Researcher: A cysteine sits midway along the target strand that this minibinder lies against. The target is a YbgC/FadM family acyl-CoA thioesterase from Pseudomonadota.

Target sequence: MLRHLYSTYVYMDDTDSGGYVYHANYLRFAERARTEMLRDQGIDQRFLQQSRSMFFVVRECKIDYLLPARLDDFLEIQTEIYEVTGTRLFLTQKILRDHVEVTNLSLTLVLVSEGGRPLRIPAFLREALSGIIMN

Starting binder: GNIPNSENLKDPDGDKVSPKSIEAKLEKDKLKIVANYKVEGLPGPVVVIMDESELKDLKVEDGLEKVMEKVDERALELVKKLKEKAR

This is the structural model for those sequences.
Amino acid sequence: MLRHLYSTYVYMDDTDSGGYVYHANYLRFAERARTEMLRDQGIDQRFLQQSRSMFFVVRECKIDYLLPARLDDFLEIQTEIYEVTGTRLFLTQKILRDHVEVTNLSLTLVLVSEGGRPLRIPAFLREALSGIIMN
Amino acid sequence: GNIPNSENLKDPDGDKVSPKSIEAKLEKDKLKIVANYKVEGLPGPVVVIMDESELKDLKVEDGLEKVMEKVDERALELVKKLKEKAR
Repeated sequence: MLRHLYSTYVYMDDTDSGGYVYHANYLRFAERARTEMLRDQGIDQRFLQQSRSMFFVVRECKIDYLLPARLDDFLEIQTEIYEVTGTRLFLTQKILRDHVEVTNLSLTLVLVSEGGRPLRIPAFLREALSGIIMN
Repeated sequence: GNIPNSENLKDPDGDKVSPKSIEAKLEKDKLKIVANYKVEGLPGPVVVIMDESELKDLKVEDGLEKVMEKVDERALELVKKLKEKAR
């Protein structure tokens, strides 16, 4: 519960002609990892979007590309939430291959309405997200 | 733009242009980006700085992937100009 793990192989469509992951595709791996973390906490993003007209967007992101990843590499994405405020979610993500860091991310997420207006994080989301931090 | 989903982010001379870090921040609804690239044939990093005036066609919900495509295009344009001036 202190750290969420998501794993995937690198597939052909994640790579360039040289067999390396195109740097923007690390964002896709990271986003999928965040999606699975939320799902594991009972947070269904379709429900949020369709029933509550809200979804998370990235307000701030810093990405460091340390080593390349290649076709058929097995990647582990570690996600840690370290702070939840009334309006913001702060997290880090590390993408590893064989326990060696390939890429890391530092993110600030905010919840927005369908029209893009910033929202306060409602109590049910705060409780679910705080459970991840406390554990 | 001029980057058709190619992983071969290379300048016109065929030199490799590699992202090292990208920071994107939305402050007061204004997007600001600072990206550092390592470029073959240049002695130091190439730093791309973009703001909302250069990214005004993008919305908050468009996601960082579309932003990065524009940043890569800008990086290649800047590298081309820097190498032309260095001649």

Modeller: None of these binders has been made or assayed, so every structure and binding effect is a prediction.

Researcher: What does Pro4Asn do in the binder's N-terminal loop?

Modeller: Predicted affinity is about the same. Neither residue makes steady contact with the target, and the starting design remains the baseline.

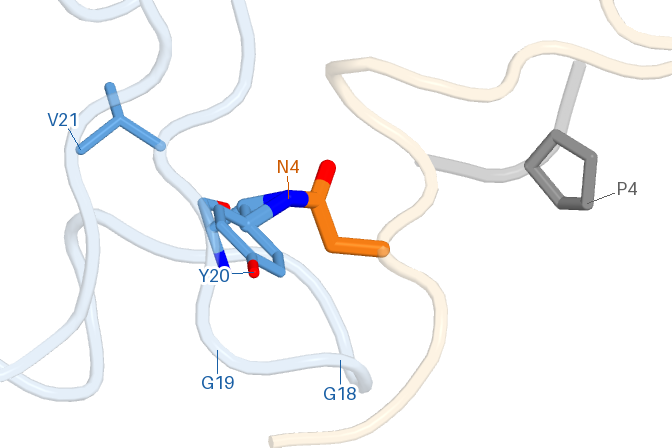
Pro4Asn with target Gly18 to Val21, showing the old side chain in gray, the new one in orange and target residues in blue. Throughout, dashed lines are the polar contacts of just the one model drawn; only those that persist from model to model count as bonds in the text.

Researcher: And Glu7Phe, in the same loop?

Modeller: The predicted effect is neutral. Glu7 only grazes target Asp16, while the phenyl ring rests on target Pro68, a contact that earns it no place in the baseline.

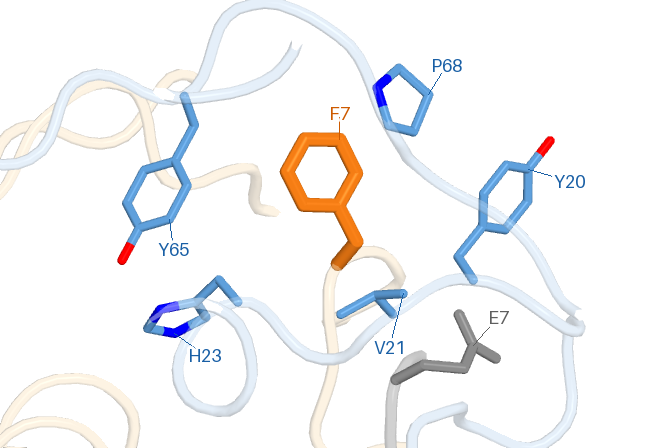
Glu7Phe with target Tyr20, His23, Tyr65 and Pro68.

Researcher: What about Glu23Gln, on the binder's second strand?

Modeller: It performs like the baseline in silico and is not kept. Glutamine replaces a like-charge encounter with target Glu60 by a hydrogen bond and still packs on target Lys62. The tidier chemistry brings no evident gain.

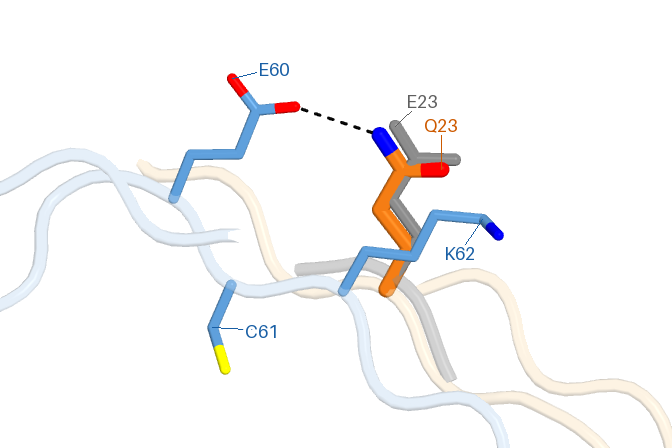
Glu23Gln with target Glu60, Cys61 and Lys62.

Researcher: Does Lys20Arg, on that strand, matter?

Modeller: It is expected to make little difference, so lysine stays. Both residues pair with target Tyr65 through a backbone hydrogen bond.

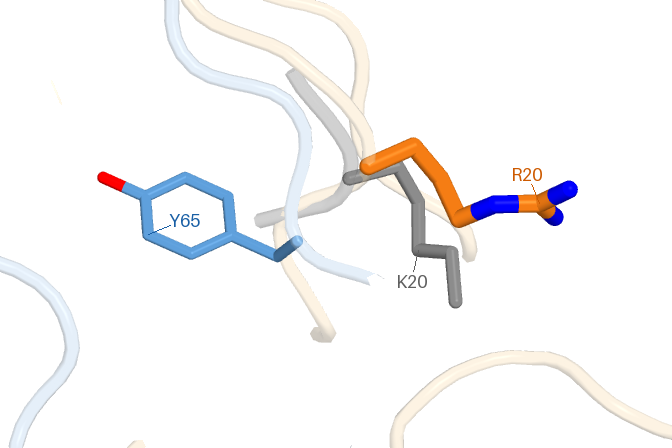
Lys20Arg with target Tyr65.

Researcher: And Lys20Gln?

Modeller: Predicted affinity again holds level, as does the baseline. The backbone bond to target Tyr65 persists, suggesting that the positive charge is dispensable.

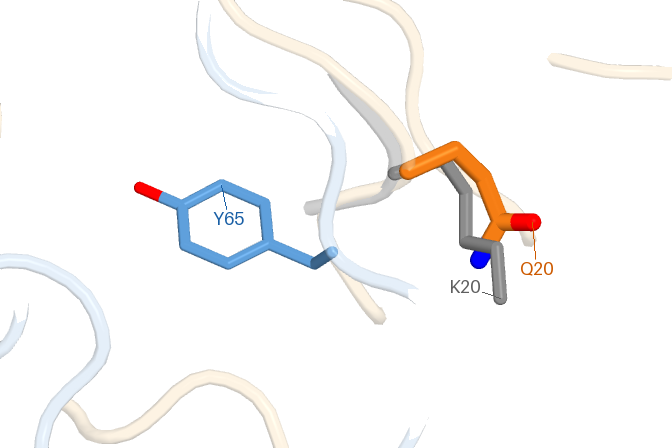
Lys20Gln with target Tyr65.

Researcher: How does Ala24Met/Glu65Asn/Met68Gln fare, spanning strand and helix?

Modeller: The predicted effect is neutral, and it is set aside. Met24 keeps the backbone bond to target Cys61 and adds packing there and on Val58. Asn65 gives up the salt bridge to target Arg28, while Gln68 loses target Leu27 but hydrogen-bonds to target Tyr65. Gains and losses may cancel.

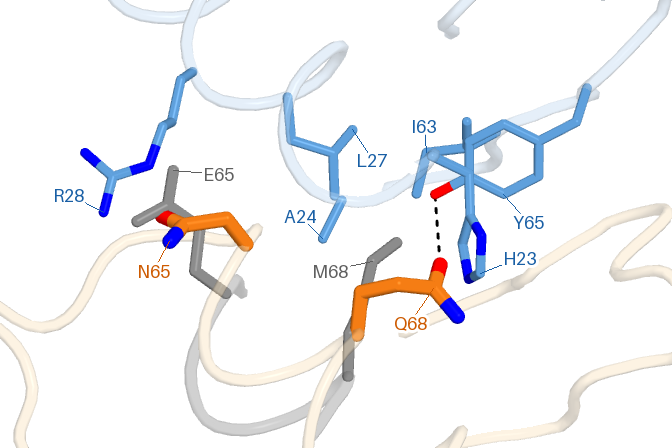
Met68Gln and Glu65Asn with target His23, Ala24, Leu27, Arg28 and Tyr65.

Researcher: What happens with Pro19Tyr, on the second strand?

Modeller: Predicted affinity is far lower, so proline stays. Pro19 nestles against target His23 and Tyr65, whereas the mutant has no reliable bound structure. Tyrosine may be too bulky there, or the strand may need proline's rigidity.

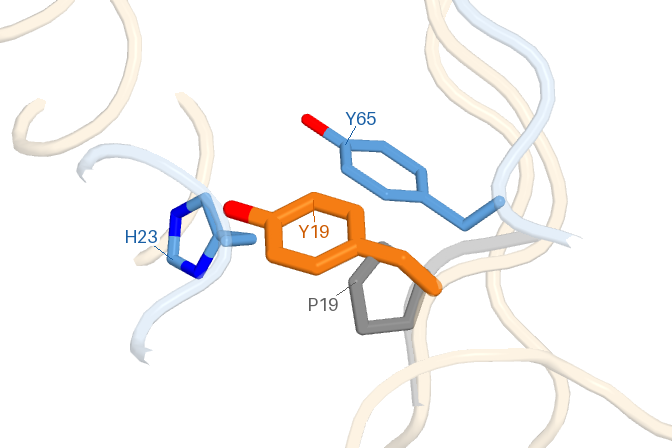
Pro19Tyr with target His23 and Tyr65.

Researcher: And Lys20Tyr/Lys25Tyr/Glu61Tyr?

Modeller: This mutant roughly matches the baseline in silico and does not replace it. On the strand, Tyr20 retains the backbone bond to target Tyr65, and Tyr25 packs on target Glu60 as lysine does. In a loop, Tyr61 loses glutamate's contact with target Phe55.

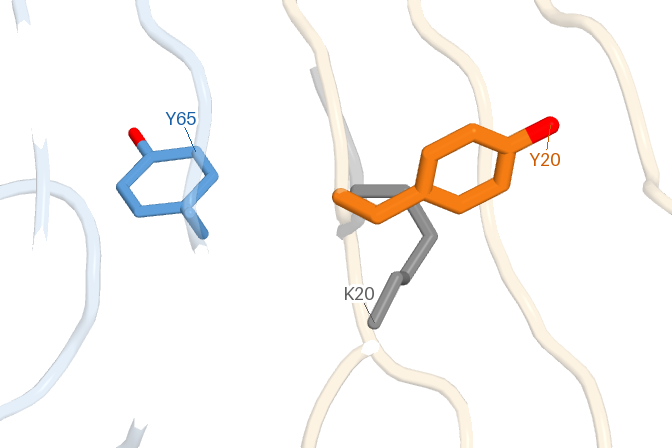
Lys20Tyr with target Tyr65.

Researcher: What does Ile22Phe do on the second strand?

Modeller: It is expected to be a much stronger binder and becomes the baseline. The backbone bond to target Ile63 remains, but side-chain packing moves from target Tyr65 to Cys61 and Ile63. The larger ring probably fills this nonpolar patch better. Nearby, binder Leu26 shifts its backbone bonding from target Arg59 to Glu60.

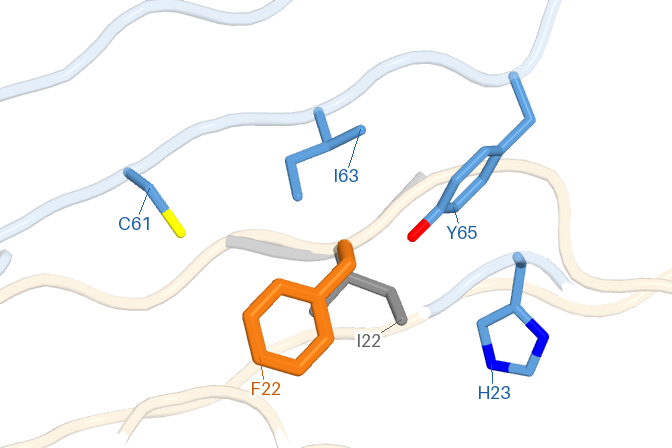
Ile22Phe with target His23, Cys61, Ile63 and Tyr65.

Researcher: How about Lys10Asn/Pro19Tyr/Lys20Trp, across the first and second strands?

Modeller: It underperforms badly in silico and is dropped. Lys10 has no steady target contact to lose, but the mutant cannot be placed on the target with confidence. Pro19Tyr is the likely cause, since it does the same alone, though the others may contribute.

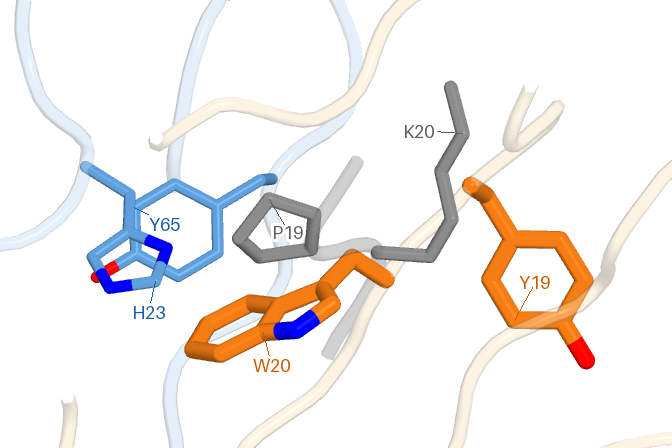
Lys20Trp and Pro19Tyr with target His23 and Tyr65.

Researcher: Back in the N-terminal loop, what about Glu7Asp?

Modeller: Predicted affinity is essentially unchanged, and it is not adopted. In this baseline Glu7 hydrogen-bonds to target Ser17, while the shorter aspartate just brushes target Asp16 and Gly18. Binder Asn8 gains a hydrogen bond to Asp16, perhaps compensating.

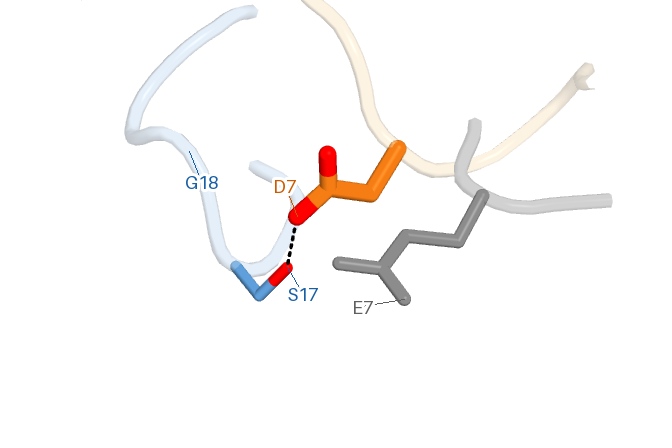
Glu7Asp with target Ser17 and Gly18.

Researcher: And Pro4Asn/Asn5Asp/Leu64Ile, in that loop and the helix?

Modeller: The predicted effect is positive, and all three enter the baseline. The loop residues lose their faint contact with target Tyr22, and Ile64 packs on target Leu27 and Cys61 just as leucine does. These contacts do not explain the gain, and no single mutation can take the credit.

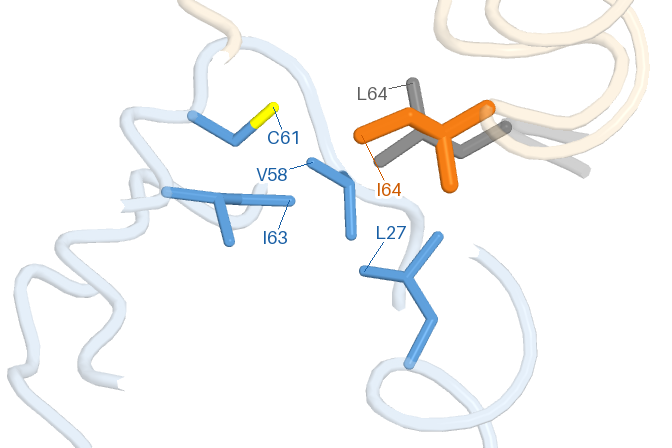
Leu64Ile with target Leu27, Val58, Cys61 and Ile63.

Researcher: What comes of Phe22Leu/Ala24Gly/Leu26Ala, all on the second strand?

Modeller: It is expected to hurt greatly and is discarded. Backbone pairing with the target strand survives, but position 22 stops packing on target Cys61 and Ile63, and position 26 on Arg59. Pairing alone seems insufficient, and glycine may also loosen the strand, though the effects cannot be separated.

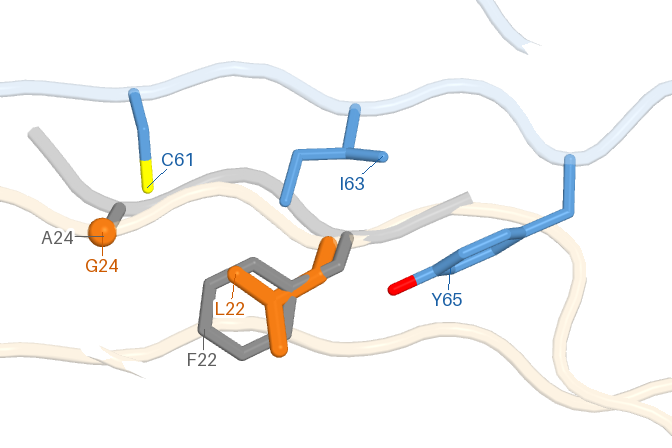
Phe22Leu and Ala24Gly with target Cys61, Ile63 and Tyr65.

Researcher: And Lys20Pro?

Modeller: Predicted affinity is much lower, so lysine remains. No dependable complex emerges. Arginine, glutamine and tyrosine all preserve the backbone bond to target Tyr65, but proline lacks an amide hydrogen and distorts strands, which probably breaks the pairing.

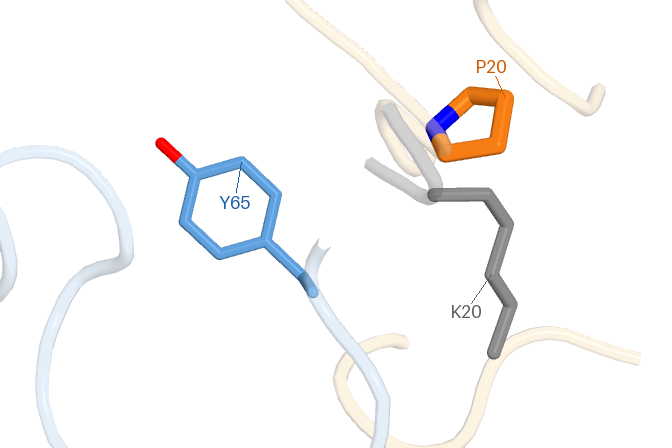
Lys20Pro with target Tyr65.

Researcher: What does Glu7Asp do on the current baseline?

Modeller: Here it outperforms the baseline in silico and is carried forward. Glu7 only skims target Tyr22, whereas Asp7 packs on target Tyr20, despite lying near the like-charged Asp16. Binder Asn4 also gains contact with target Leu67. Since this mutation is neutral on the earlier baseline, its benefit may depend on the changes at positions 4, 5 and 64.

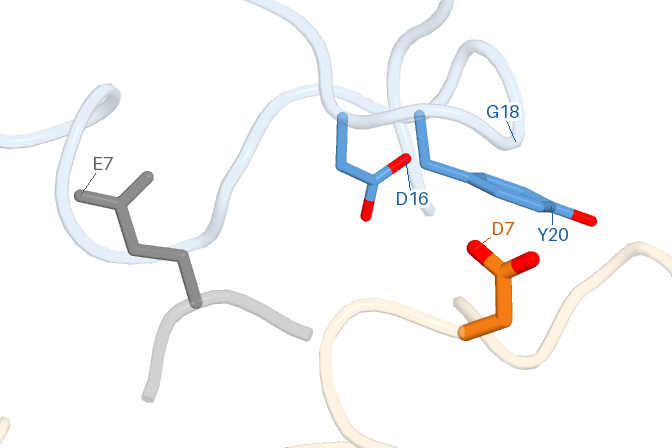
Glu7Asp with target Asp16, Gly18 and Tyr20.

Researcher: How does Asn4Val/Asp7Met/Asn8Val fare in that loop?

Modeller: It is expected to be a weaker binder and is not kept. Val4 loses target Leu67, and Met7 moves from target Tyr20 to Tyr22. Asn8 hydrogen-bonds to target Asp16, His23 and the backbone of Val21, which valine's side chain cannot do. Losing that network plausibly contributes.

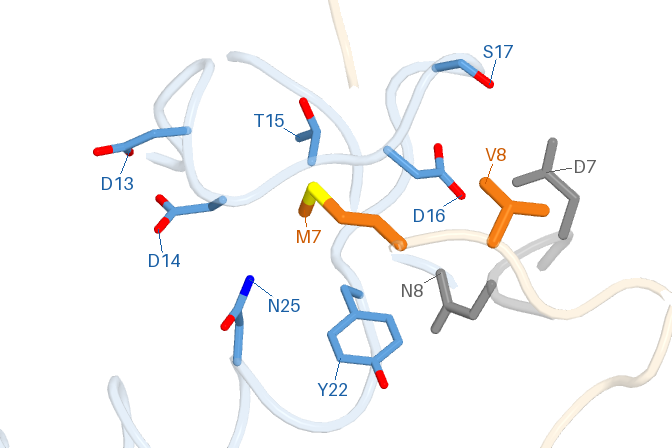
Asn8Val and Asp7Met with target Asp16, Ser17 and Tyr22.

Researcher: What about Ala24Glu, on the second strand?

Modeller: The predicted effect is strongly negative, so alanine stays. The backbone bond to target Cys61 is intact, and contacts alone do not explain the drop. Methionine, tolerated here in a combined mutant, packs on target Val58 and Cys61, so glutamate probably buries a charge in nonpolar surroundings.

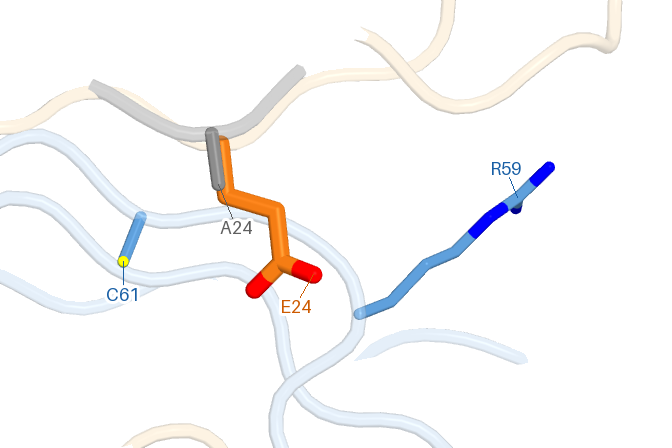
Ala24Glu with target Arg59 and Cys61.

Researcher: And Asn4Val/Asn8Ser/Ile64Leu?

Modeller: Predicted affinity is lower, and the baseline stands. Val4 loses the packing on target Leu67, and Ser8 only brushes target Asp16 and Tyr22, without asparagine's hydrogen bonds. Leu64 keeps target Leu27 but trades Val58 for Cys61. Binder Ile3 and Ser6 also let go of target Tyr20, suggesting a less settled loop.

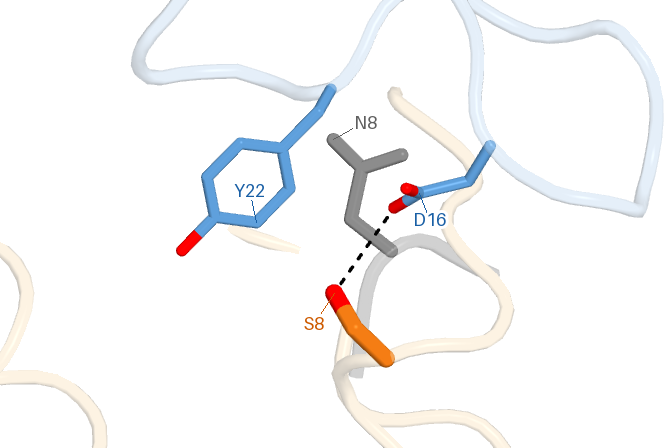
Asn8Ser with target Asp16 and Tyr22.

Researcher: Which design comes out best overall?

Modeller: The one carrying Pro4Asn/Asn5Asp/Glu7Asp/Ile22Phe/Leu64Ile. Its predicted affinity is far higher than the starting design's, and its interface is modelled with confidence.

Final binder: GNINDSDNLKDPDGDKVSPKSFEAKLEKDKLKIVANYKVEGLPGPVVVIMDESELKDLKVEDGIEKVMEKVDERALELVKKLKEKAR

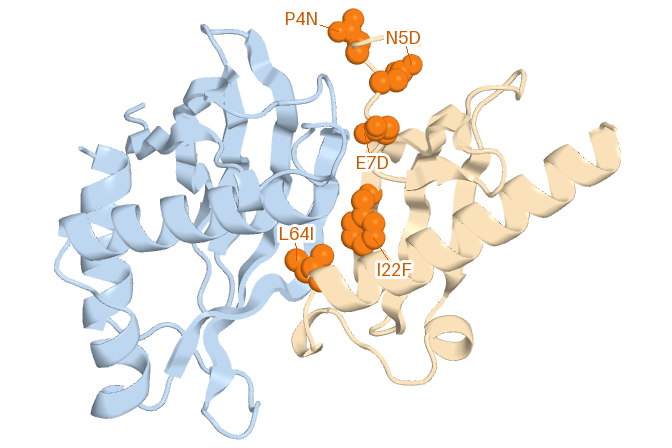
The whole final complex, with the target in pale blue, the binder in pale orange and side chains that differ from the start as orange spheres.

Researcher: So what does this target want from a binder?

Modeller: The predictions favor a strand whose positions 20, 22 and 24 pair with the backbone of target Tyr65, Ile63 and Cys61. Phenylalanine at 22 gives the clearest single gain. Position 24 suits a nonpolar residue such as alanine, and 19 suits proline, against target His23 and Tyr65. Position 20 accepts varied side chains.

On the helix, the best design lays nonpolar Ile64 and Met68 against target Leu27, while Glu65 forms a salt bridge with target Arg28, though no mutant isolates their value. In the N-terminal loop, the predictions favor Asp7 against target Tyr20 once the other retained mutations are present, and, less certainly, asparagines at 4 and 8.

They argue against tyrosine at 19, proline at 20, glutamate at 24, shrinking 22, 24 and 26 together, and making the loop's polar positions 4, 7 and 8 all hydrophobic.